# Substitutions in a nanobody against a Luteimonas acetyltransferase

The target is a GNAT superfamily N-acetyltransferase, or one domain of it, from an unclassified Luteimonas.

Target: MPALEIVPLQWVIEDAGVLIGGLSAELYLGWLSIHVLWVDEAVRHRGFGTRLLRHAEDAARAQGAHAAFLDTFDWQALAFYRRHGYACFGTLDDFPPGHTRHFLRKSLVAVDAPP

Starting nanobody: EVQLAESGGGLVEPGGSLRLSCAASGRTSSIFYMGWGRQAPGKQRELVATINDEGKTYYVDSVKGRFTISRDNAKNTVYLQMNSLKPEDTAVYYCNAFRLAGPNRFRVSWGQGTQVTVSS

In silico complex, binder last:
């Protein structure tokens, strides 16, 4: 059986002494599992979410991860993850009632190899 | 702290080119990311391009193939070569830098911006 190692990955961003965003994830069995990605509403749309997400993907790839996954609720940032190449592979309807929980994944390895 | 100084903005005709520069000074040894954002009048700032300390780049789709970010590590300077400019590229362009201020903490610094205007 494969060797079990769980590597916590987390970062925060500080701007002028104020914490404006963060990411928490784990690297587990070749996958990046993203638990939390948060950006202060006042500075959303300045690229901080993208920076955190890309940094986590790069760090995971550098440590051998080939894919990432996360879940998000329909009232959260589903469109943001889709813009970054995450695709839905499952849903839980009525979780909570009247809402949908989405499960998303993304390959972290390039399919276009150089010649 | 890190200080950022942008230059290279100006007025250019559609189809023209500009090269933006952003020089970092201060505590530059831990800069991990440098990049560019832009903000058009009445719009929210958008990401344009970034480059990490290993030279890996990312571009927003609207500039792919037209803009190239590059980095001169000896001068702590990042460049944005903007080709095939369109009126839609008119904006104030802001440099940013993300410095590692601890093992799990980025500290961001911003430039004051440089105006790029694309009009006939």

The target's site comprises a strand (Q10 to D15), nearby I20, a loop around R46 and a helix (F48 to H55). All structures and outcomes here are computed, not measured in any assay.

Numbering runs sequentially along each chain rather than by an antibody scheme. Substitutions are always in the binder, and each variant is compared with the template, the best design so far.

## Y33R/R107P

Does Y33R/R107P undermine what the template does well?

Result: Yes, predicted binding falls sharply. Y33 lies against target R51 and hydrogen-bonds to target H55, while R107 forms a salt bridge with target E14. The variant has no reliable pose. Arginine may be repelled by R51, and proline cannot keep the salt bridge.

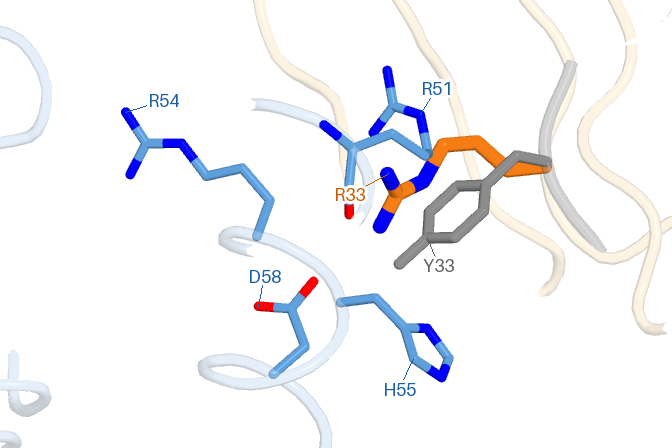
Y33R overlaid on the template's pose near target R51 and H55, with the old side chain gray, the new orange and the target blue. Each close-up shows one of several predicted models, with close polar atoms joined by dashes; the text follows the consensus of the predictions, so the two can differ.

## T50S/V108Q

Does T50S/V108Q compromise recognition?

Result: Yes, severely, in the prediction. Binder T50 touches target R51, and V108 rests on target I13, D15 and F48. The variant's placement is uncertain, but polar glutamine plausibly suits that largely greasy patch poorly.

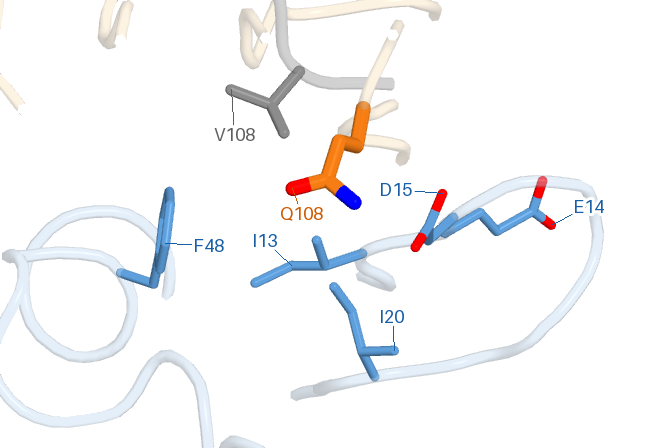
V108Q near target I13, D15 and F48.

## F98Y/P103Q

Is F98Y/P103Q a stronger binder than the template, or a weaker one?

Result: A much weaker one, as modelled. F98, in CDR3, nestles against target I13, F48 and R51, whereas P103 only grazes target W11. No dependable pose emerges. Burying tyrosine's hydroxyl may be costly.

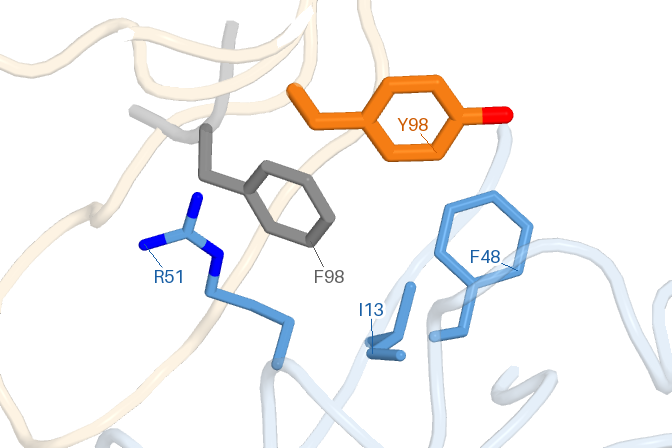
F98Y among target I13, F48 and R51.

## K56E/F98Y

Claim: K56E/F98Y binds better than the template. Agree or disagree?

Result: Disagree; it is predicted to bind far worse. K56E turns a salt bridge with target D58 into possible repulsion, and the pose is again uncertain. F98Y is a recurring suspect, though never tested alone.

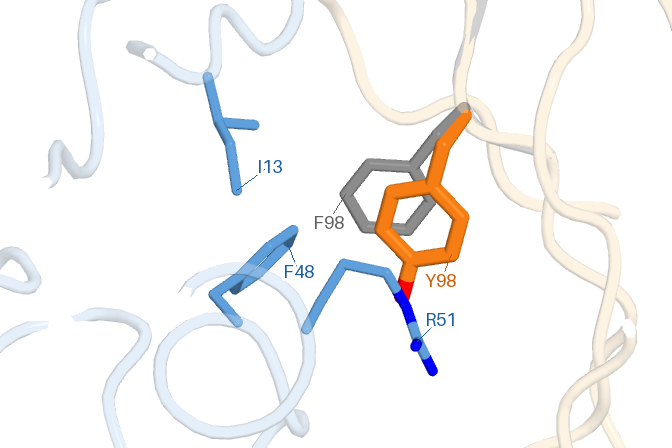
F98Y overlaid on the template's pose by target I13, F48 and R51.

## N52F/F106Y

Where does N52F/F106Y land relative to the template?

Result: Below it in predicted binding. N52 has no stable contact, while F106 touches target W11, I13 and H55. Without a trustworthy pose, the added bulk at 52 and the hydroxyl at 106 both remain possible causes.

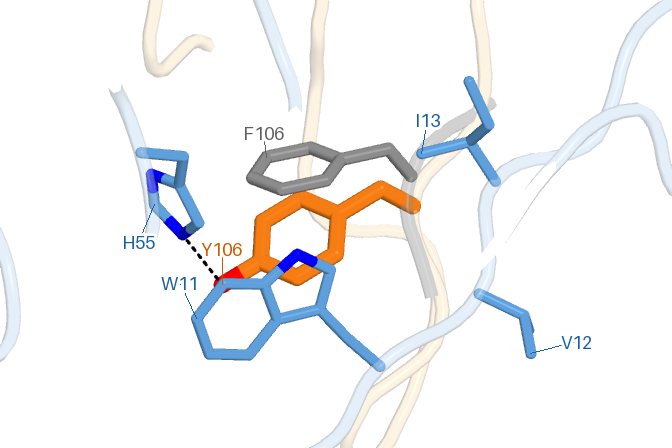
F106Y near target W11, I13 and H55.

## F98G/F106P

Does F98G/F106P undermine the template's strengths?

Result: Yes, computed binding drops steeply. Both aromatic rings go, and the variant cannot be placed with confidence. The backbone of F106 hydrogen-bonds to target V12 and E14, a strand pairing that proline, lacking an amide hydrogen, probably disrupts.

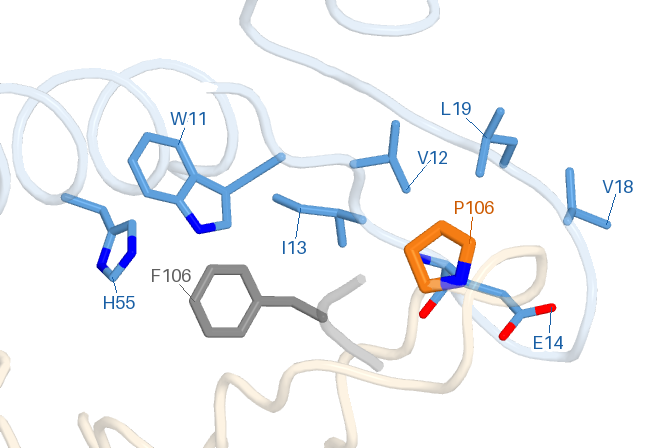
F106P overlaid on the template's pose along target W11 to E14.

## F32E/F106L

Does F32E/F106L compromise recognition?

Result: No, predicted recognition improves, and this becomes the template. L106 keeps the strand pairing and its contact with target H55 but leaves W11 and I13. E32 only brushes H55, where F32 rested. Binder Q44, E46 and L47 gain contacts with target R46, which may contribute, though neither substitution is isolated.

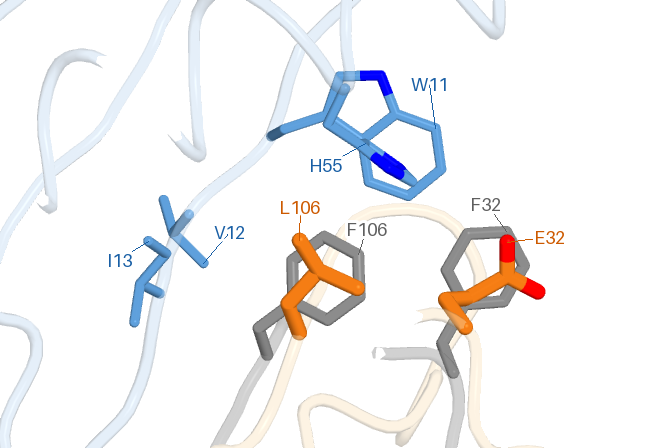
F32E/F106L with target W11, I13 and H55.

## L100F/N104I

Is L100F/N104I a stronger binder or a weaker one?

Result: Much weaker, by prediction. F100 keeps leucine's contact with target W11 and adds H55. Like asparagine, I104 touches target Q10 and pairs with the V12 backbone. These contacts do not explain the drop.

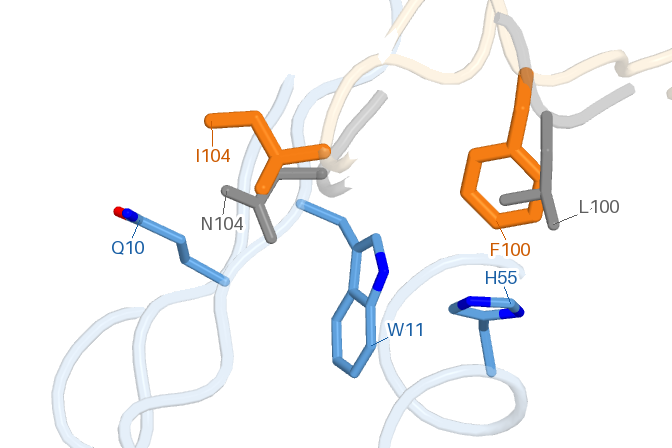
L100F/N104I near target Q10, W11 and H55.

## Y58R/R105V/V108L

Claim: Y58R/R105V/V108L binds better than the template. Agree or disagree?

Result: Agree, it is predicted to bind better and is carried forward. L108 reaches target I13 and F48, which valine misses in this template. V105 stays on target V12 but gives up arginine's salt bridge with E14. Binder R58 leaves target T50 and sits by the like-charged target R54. Fuller hydrophobic packing may outweigh these costs.

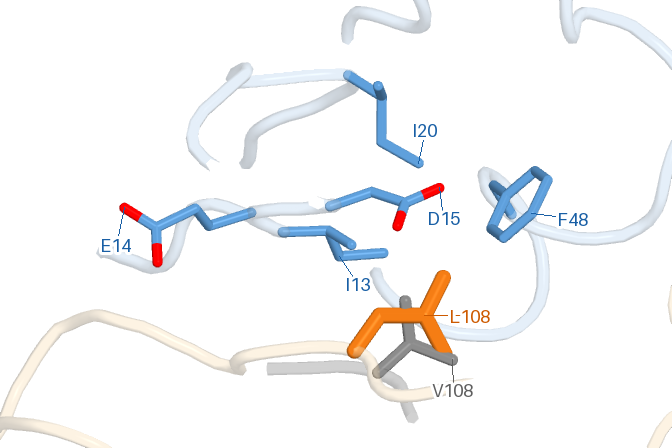
V108L near target I13, I20 and F48.

## R58K/F98N

Where does R58K/F98N land relative to the template?

Result: Far below it in computed binding, with no credible pose. Lysine preserves the charge near target R54, so the likelier problem is small, polar asparagine replacing the ring against target I13 and F48.

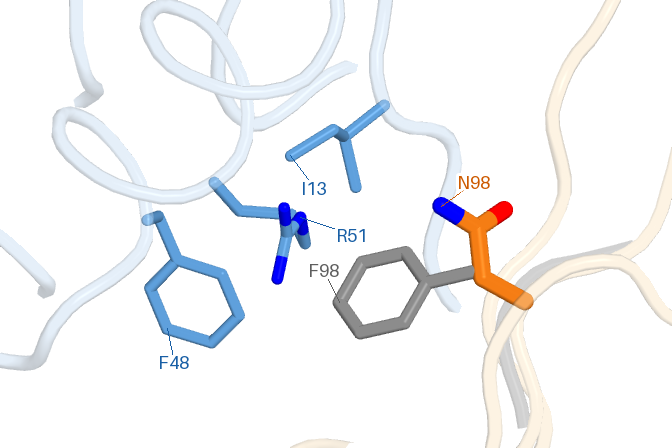
F98N overlaid on the template's pose by target I13, F48 and R51.

## R58A/L108Y

Does R58A/L108Y undermine what the template does well?

Result: Yes, heavily, according to the prediction. A58 loses touch with the target, and Y108 trades target I13 for I20. The binder shifts, gaining a salt bridge from D53 to target R51 but pulling Y33 off target H55. Tyrosine may be too bulky at 108.

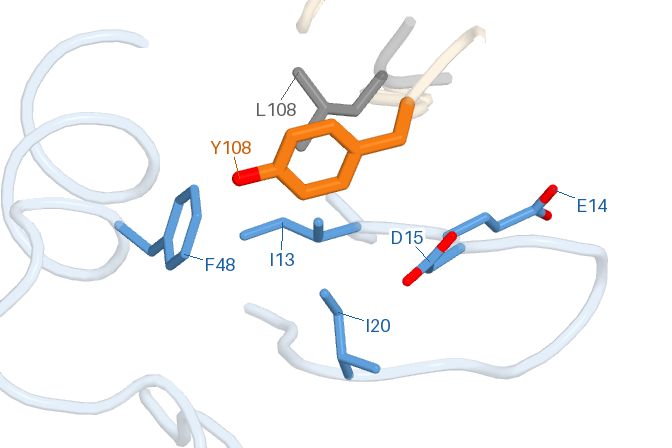
L108Y near target I13, I20 and F48.

## Y33A/N104I

Does Y33A/N104I compromise recognition?

Result: Yes, modelled recognition suffers greatly. A33 gives up tyrosine's contacts with target R51 and H55 and makes no lasting replacements. I104 touches target Q10 and W11 but loses asparagine's hydrogen bond to the Q10 backbone. The pose shifts, and either loss could matter.

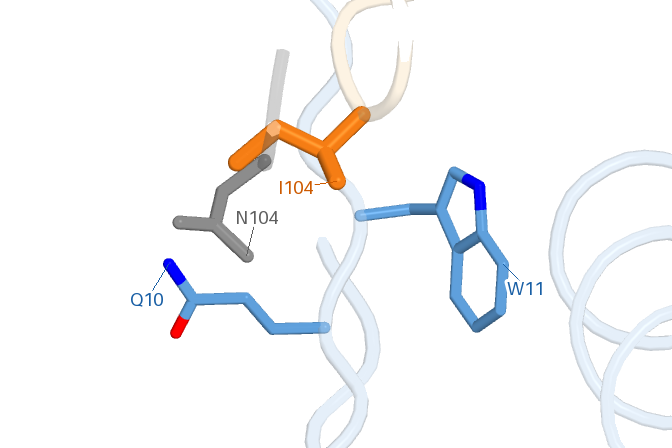
N104I beside target Q10 and W11.

## Y33I/T50D

Is Y33I/T50D a stronger binder or a weaker one?

Result: A stronger one in the prediction, making it the new template. The binder repositions, with I33 on target G47 and F48 instead of R51 and H55. D50 forms a salt bridge with target R46, whereas threonine only skimmed R51. Binder E32 now pairs with target R51 and H55, apparently taking over tyrosine's role.

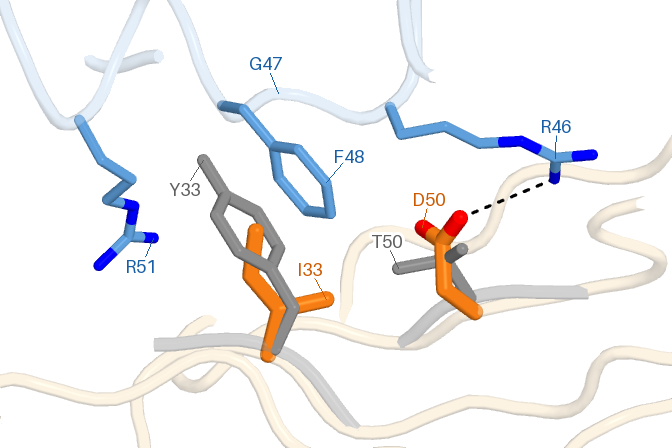
Y33I/T50D near target R46, F48 and R51, with the old binder overlaid on the new pose.

## D50T/N52D

Claim: D50T/N52D binds better than the template. Agree or disagree?

Result: Agree, computed binding improves, and both substitutions are kept. The restored binder T50 touches target R46 without a salt bridge, while D52 forms one with target R51, which asparagine hardly reached. Binder L47 also gains target F48. The negative charge seems better placed at 52.

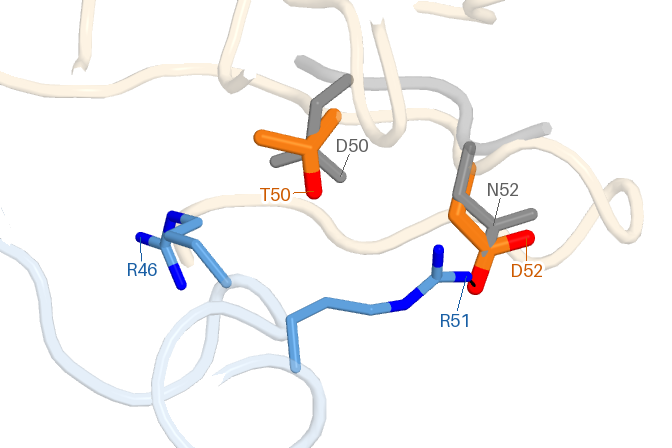
D50T/N52D with target R46 and R51.

## I33P/V105N

Where does I33P/V105N land relative to the template?

Result: Far below it in predicted binding. I33 covers target G47 and F48, and V105 lies on target V12 and E14. The variant lacks a convincing pose. Proline may distort CDR1, and asparagine favors a strand less than valine does.

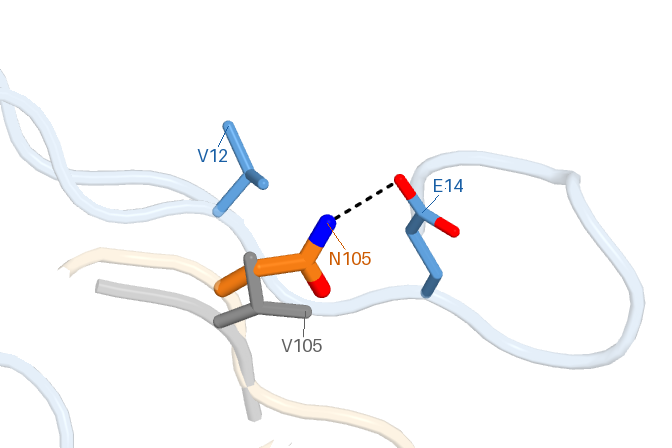
V105N beside target V12 and E14.

## D53N/F98L

Does D53N/F98L undermine the template's strengths?

Result: No, it keeps pace in predicted binding, and the template stays. Binder positions 52 and 53 both lose their salt bridges with target R51, while binder T50 gains a hydrogen bond to the target R46 backbone. L98 leaves target I13 but holds F48 and R51, suggesting that a sizeable nonpolar side chain suffices.

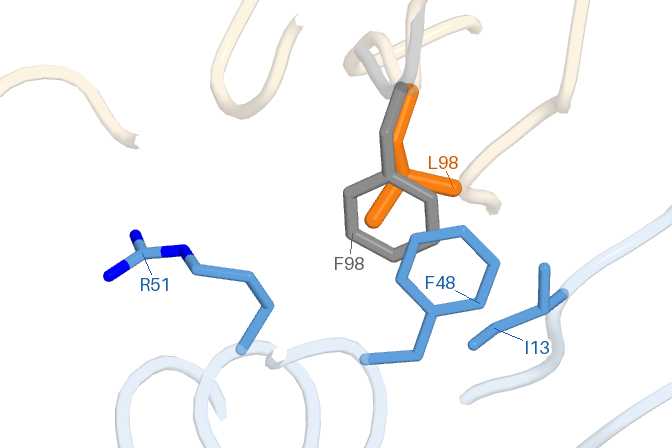
F98L among target I13, F48 and R51.

## The best design

The D50T/N52D variant is best overall, with a confidently modelled interface and far better predicted binding than the start. It carries F32E, Y33I, N52D, Y58R, R105V, F106L and V108L.

Final nanobody: EVQLAESGGGLVEPGGSLRLSCAASGRTSSIEIMGWGRQAPGKQRELVATIDDEGKTRYVDSVKGRFTISRDNAKNTVYLQMNSLKPEDTAVYYCNAFRLAGPNVLRLSWGQGTQVTVSS

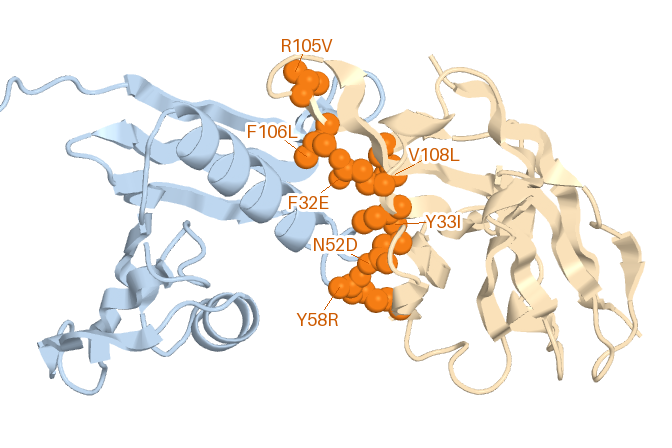
The final complex, with the target pale blue, the binder pale orange and side chains that differ from the start as orange spheres.

## What this target wants

The predictions favor a CDR3 that pairs with the target's strand, through backbone hydrogen bonds from binder positions 104, 106 and 108 to target V12 and E14. They favor nonpolar side chains around target I13 and F48: phenylalanine or leucine at binder 98, leucine at 106 and 108, and isoleucine at 33. Binder N104 and R107 add polar links to target Q10 and E14.

Along the helix they favor acidic side chains, with binder E32, D52 and D53 meeting target R51 and binder E54 meeting target R54, although the bridges from 52 and 53 appear dispensable.

They disfavor proline at 33, 106 or 107, glycine or polar groups at 98, isoleucine at 104, and glutamine or tyrosine at 108. Every substitution comes with at least one other, so these preferences remain inferences.